# Reading an antibody interface with a Clostridium DUF3658 protein

The starting design is an antibody Fv whose heavy and light chains sit against a DUF3658 domain-containing protein from Clostridium.

Target: MDFERYSSLMALWEKLKRENSNIRVYEDNQVKSAHIDYFDDMILCYTCKKFMHSVRIIGEVIGKAESYVSDTFIFWRVTELIRNGKISCRGNLGLMRELEIKKNNR

Starting design: VH: EVQLVQSGAEVKKPGESLKISCKGSGYNIEDYAMGWVRQMPGEGLEWLGIIWPEEDDTKYSPSFQGQVTISVDKSINTAYLHWSSLKASDTAMYFCARADGDALTGGGYYGYLGPWGQGTLVTVSS VL: EIQMTQSPSTLSASVGDRVTITCRASQSIISHLAWYQQKPGKAPKLLIYKASNLASGVPSRFSASGSGTEFTLTISGLQPDDFATYYCQQYFSTSWAFGQGTKVEIK

Numbering runs sequentially along each chain, without an antibody numbering scheme. All structures and binding effects here are calculated, and only experiments could confirm them.

Heavy Glu54 and Glu55 form salt bridges with target Lys102, and heavy Asp57 with target Arg90. Heavy Trp52, Tyr109 and Tyr110 rest against that same region. Light Phe92 and Thr94 hydrogen-bond to the backbone of the target's Gly91–Leu93 loop, while light Ser28 and Ile30 reach its N-terminal helix. Each variant is compared with the parent, the best design so far.

## Variant 1

Q: What does heavy G106Y do?

A: Predicted binding is weaker, so the parent stays. Heavy Gly106, in CDR-H3, only grazes target Ile82, and the tyrosine variant cannot be placed reliably. The loop may need glycine's small size or flexibility.

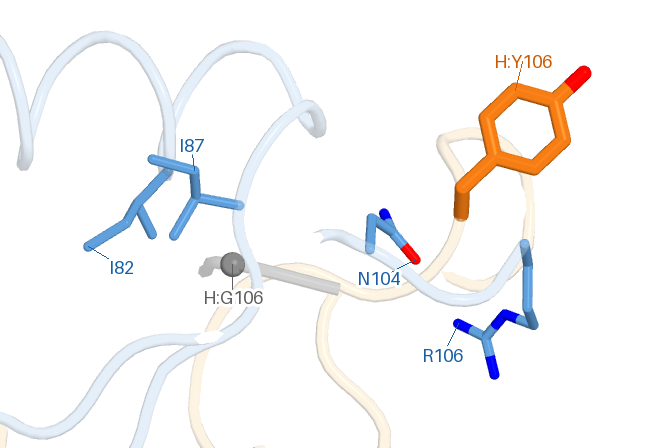
Heavy G106Y is overlaid on the parent's pose near target Ile82 and Asn104, with the old side chain gray, the new one orange and target residues blue. These views use one predicted model apiece and draw its polar contacts as dashes; a bond that most other predictions lack is treated as absent in the text.

## Variant 2

Q: How does light I30Y + H32Y fare?

A: It ranks far lower and is dropped. In the parent's CDR-L1, Ile30 contacts target Met10 and His32 contacts target Leu93. The variant's pose is uncertain, so contacts cannot explain the loss or assign it to either tyrosine.

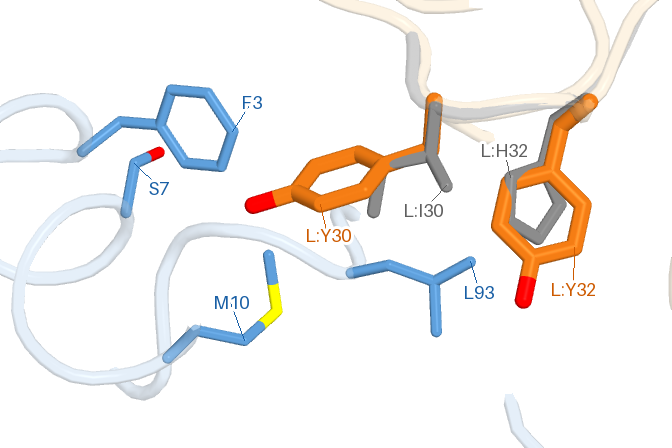
Light I30Y + H32Y is overlaid on the parent's pose beside target Phe3, Met10 and Leu93.

## Variant 3

Q: What follows from heavy D57Q + light S93R?

A: A large predicted loss leaves the parent in place. Glutamine lacks the charge that pairs heavy Asp57 with target Arg90. Arginine adds bulk where light Ser93 brushes target Gly91 and Asn92. Either could hurt, but no dependable pose emerges.

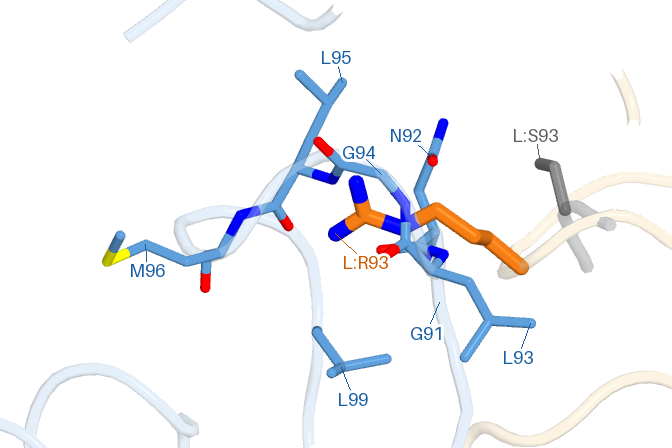
Light S93R is overlaid on the parent's pose near target Gly91, Asn92 and Leu93.

## Variant 4

Q: What happens with light K50R + F92L?

A: The variant is expected to be a stronger binder and becomes the parent. Light Lys50 has no consistent target contact, whereas Arg50 lies against target Arg83, despite their like charges. Light Leu92 keeps phenylalanine's backbone hydrogen bond and packing with target Leu93, trading target Phe3 and Gly94 for Asn92. Heavy Asp31 also settles against target Arg106. Better packing may outweigh the repulsion, though neither substitution can be credited alone.

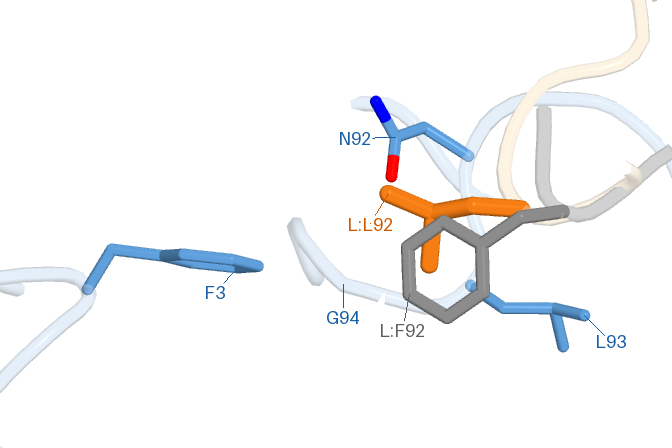
Light F92L is shown with target Phe3, Asn92, Leu93 and Gly94.

## Variant 5

Q: Where does heavy Y32D + E55Y rank?

A: It ranks far lower and is set aside, with no trustworthy pose. Heavy Tyr32 has no stable target contact in this parent, but heavy Glu55 touches target Phe51 and pairs with target Lys102. Tyrosine cannot form that salt bridge, which may contribute.

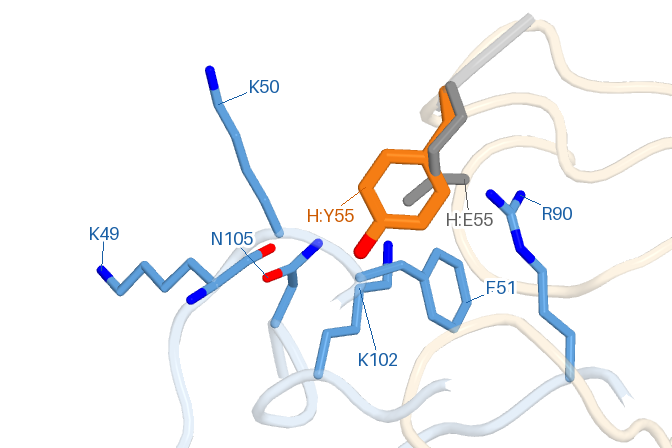
Heavy E55Y is overlaid on the parent's pose near target Phe51, Arg90 and Lys102.

## Variant 6

Q: What is the effect of heavy E55D + G106L?

A: Predicted binding is much weaker, and the parent stands. Aspartate keeps heavy Glu55's charge but shortens its reach toward target Lys102. Leucine replaces heavy Gly106, which makes no lasting contact yet may shape CDR-H3. The pose is unresolved, and both explanations remain possible.

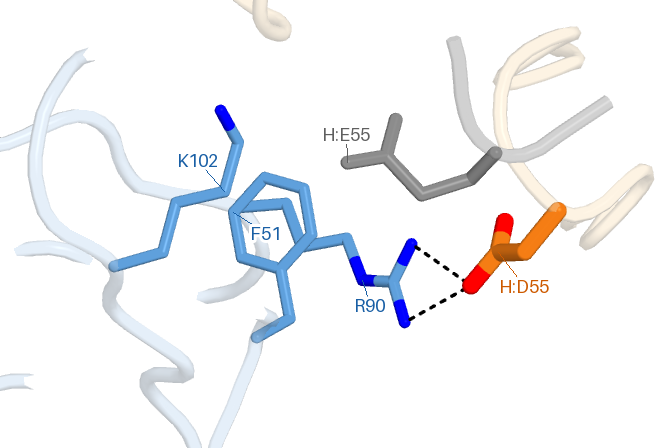
Heavy E55D is shown with target Phe51, Arg90 and Lys102.

## Variant 7

Q: How does heavy W52N + light L92Y compare?

A: It comes out far behind in the prediction and is discarded. Asparagine removes the broad ring that heavy Trp52 lays against target Phe51 and Arg90. Tyrosine puts a larger, more polar group where light Leu92 meets target Asn92 and Leu93. Without a reliable pose, the cause stays open.

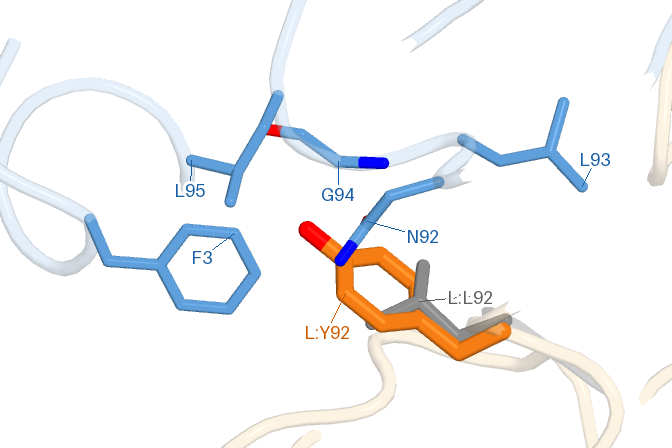
Light L92Y is overlaid on the parent's pose beside target Phe3, Asn92 and Leu93.

## Variant 8

Q: What comes of heavy G107R + Y110R?

A: The result is a predicted loss, so neither is kept. Heavy Gly107 skims target Gly85 and Asn104, while its replacement only grazes target Arg83. Heavy Arg110 loses tyrosine's packing with target Cys89 and Arg90. Extra positive charge probably suits this arginine-bearing surface poorly.

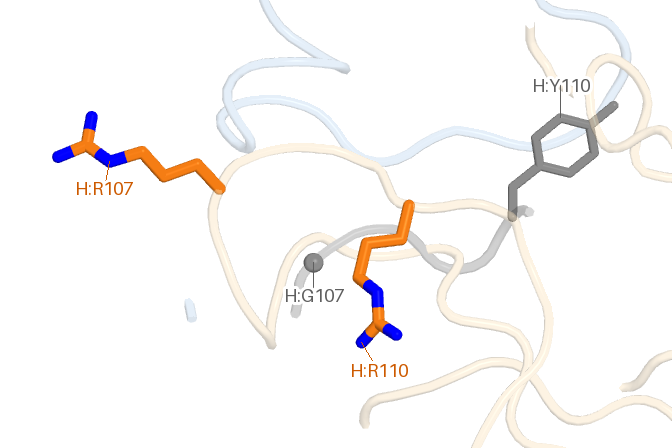
Heavy G107R + Y110R is shown with the parent overlaid on the variant's pose and no target residue close enough to draw.

## Variant 9

Q: What does light H32Y do alone?

A: It comes out ahead in the prediction and is carried forward. Like histidine, light Tyr32 rests on target Leu93, and its larger ring may cover that hydrophobic side chain better. Light Ile30 gains contact with target Tyr6, and light Leu92 with target Phe3. Variant 2's loss therefore does not rule out this tyrosine.

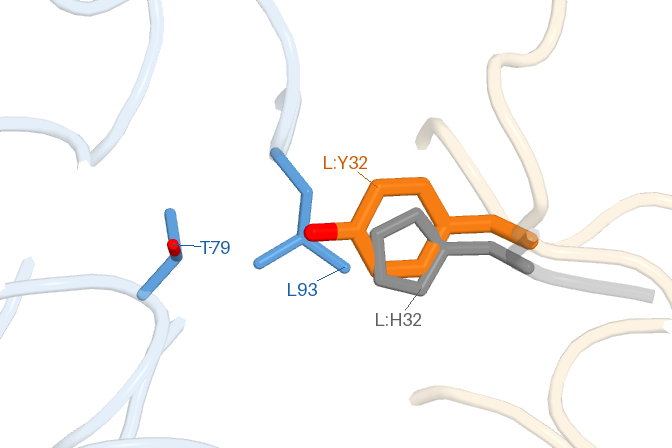
Light H32Y is shown with target Thr79 and Leu93.

## Variant 10

Q: How does heavy D31N fare?

A: It ranks about level, and the parent is retained. In CDR-H1, Asn31 preserves aspartate's packing and backbone hydrogen bond with target Arg106, while light Ser28 picks up target Phe3. The negative charge appears dispensable.

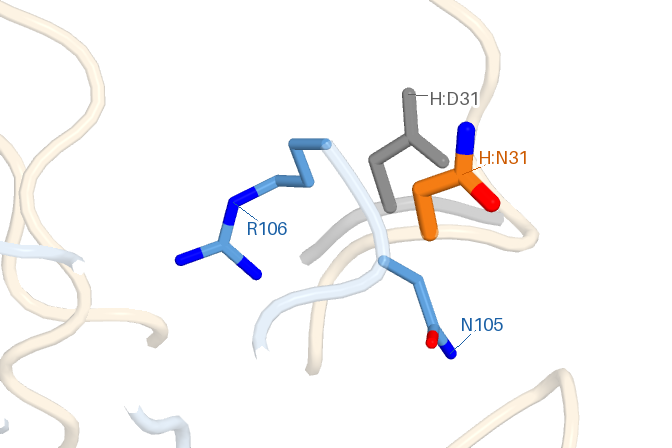
Heavy D31N is shown with target Asn105 and Arg106.

## Variant 11

Q: And heavy D31Y?

A: Predicted binding is essentially unchanged, so Asp31 stays. Tyrosine shifts the packing from target Arg106 to Asn105 but keeps the backbone hydrogen bond to Arg106. A main-chain interaction would explain why all three side chains perform alike.

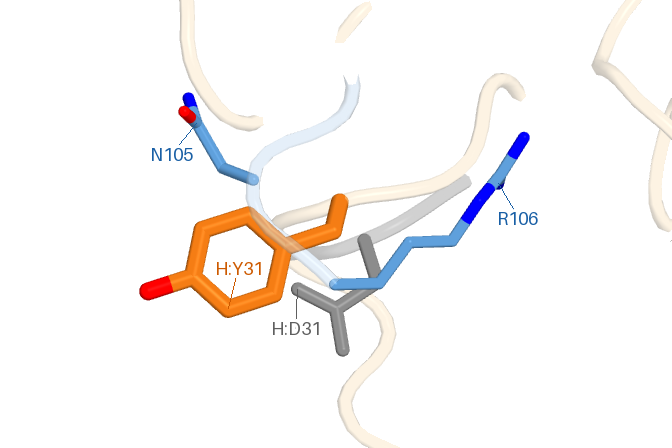
Heavy D31Y is shown with target Asn105 and Arg106.

## Variant 12

Q: What happens with heavy Y109W + light S93G?

A: The variant is expected to be a much weaker binder and is dropped. Heavy Tyr109 nestles against target Phe51, Ser88 and Lys102, hydrogen-bonding to the lysine. Tryptophan is bulkier and lacks the hydroxyl. Replacing light Ser93 with glycine may loosen CDR-L3 beside target Gly91 and Asn92. An uncertain pose leaves both ideas unverified.

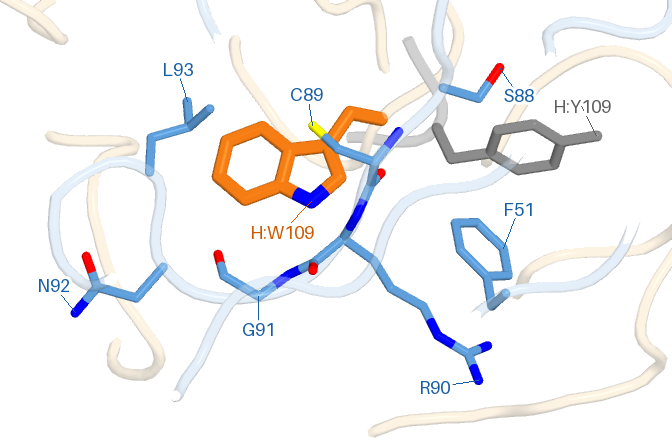
Heavy Y109W is shown with target Phe51, Ser88 and Arg90.

## Variant 13

Q: Where does heavy E54S + Y110F land?

A: It ranks lower, and the parent remains. Heavy Ser54 loses glutamate's salt bridge to target Lys102 and hydrogen bond to target Asn105. Heavy Phe110 still contacts target Cys89, Arg90 and Leu93, but lacks tyrosine's hydrogen bond to the Gly91 backbone. Light Ser28 gains target Phe3, while light Ile30 loses target Tyr6. The missing polar bonds plausibly explain the result, in unknown shares.

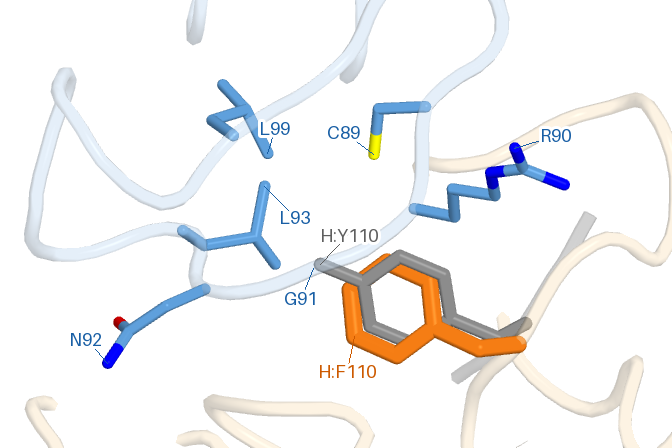
Heavy Y110F is shown with target Cys89, Arg90, Gly91 and Leu93.

## Variant 14

Q: What does heavy D100S + light T94D change?

A: It brings a predicted gain and becomes the parent. Neither aspartate nor serine at heavy position 100 holds a target contact. Light Asp94 keeps both of threonine's hydrogen bonds to the target Gly91 backbone and adds packing there. That closer fit may help, as might an indirect effect of heavy Ser100.

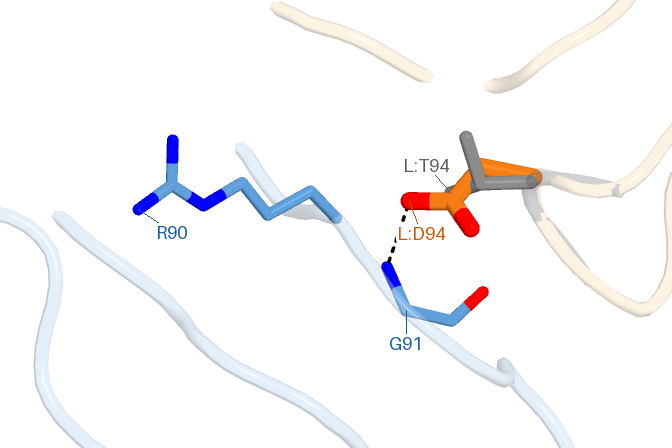
Light T94D is shown with target Arg90 and Gly91.

## Variant 15

Q: How does light S28G + I30Y compare?

A: Predicted binding is stronger, and both are kept. Light Gly28 retains only a trace of serine's contact with target Phe3. Light Tyr30 extends isoleucine's contacts with target Phe3 and Met10 to include Tyr6 and Ser7. The ring seems suited to this largely hydrophobic helix face, perhaps with glycine making room. Both tyrosines from variant 2 are now present, suggesting that their effect depends on surrounding residues.

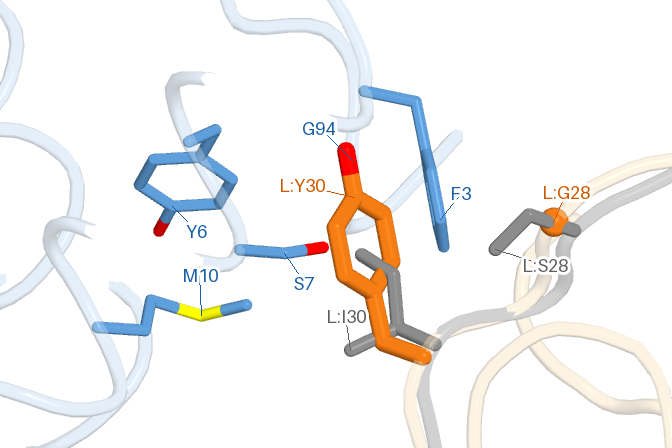
Light S28G + I30Y is shown with target Phe3, Tyr6, Ser7 and Met10.

## What this target wants

Variant 15 is the best design overall, with a confidently modelled interface and much stronger predicted binding than the start. It carries heavy D100S and light S28G + I30Y + H32Y + K50R + F92L + T94D.

Final design: VH: EVQLVQSGAEVKKPGESLKISCKGSGYNIEDYAMGWVRQMPGEGLEWLGIIWPEEDDTKYSPSFQGQVTISVDKSINTAYLHWSSLKASDTAMYFCARASGDALTGGGYYGYLGPWGQGTLVTVSS VL: EIQMTQSPSTLSASVGDRVTITCRASQGIYSYLAWYQQKPGKAPKLLIYRASNLASGVPSRFSASGSGTEFTLTISGLQPDDFATYYCQQYLSDSWAFGQGTKVEIK

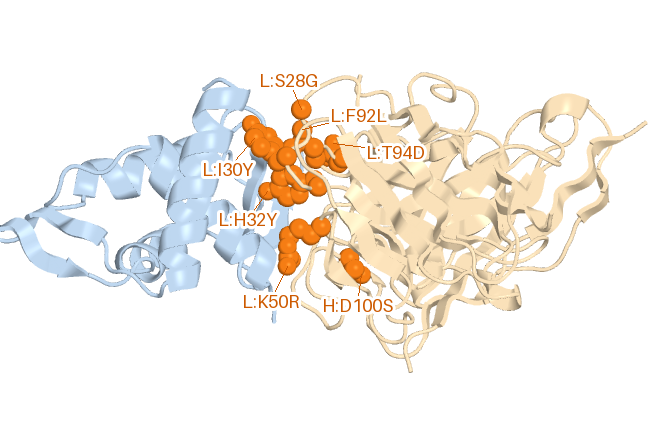
The final complex shows the target in pale blue, the binder in pale orange and side chains that differ from the start as orange spheres.

On the heavy chain, the predictions favor acids facing the target's basic residues: Glu54 and Glu55 at Lys102, Asp57 at Arg90, and Asp102 at Arg83. They also favor aromatic Trp52 and Tyr109 against target Phe51, and Tyr110, whose hydroxyl can reach the target's loop backbone. Heavy position 31 is tolerant.

On the light chain, they favor Tyr30 along the target's N-terminal helix, Tyr32 and Leu92 around target Leu93, and backbone hydrogen bonds from positions 92 and 94 to the target's Gly91–Leu93 loop.

They discourage bulk at heavy Gly106, arginines at heavy positions 107 and 110, and disruption of the salt bridges or heavy-chain aromatic contacts. Most of these cautions rest on paired substitutions, so they apply more firmly to the combinations than to any single residue.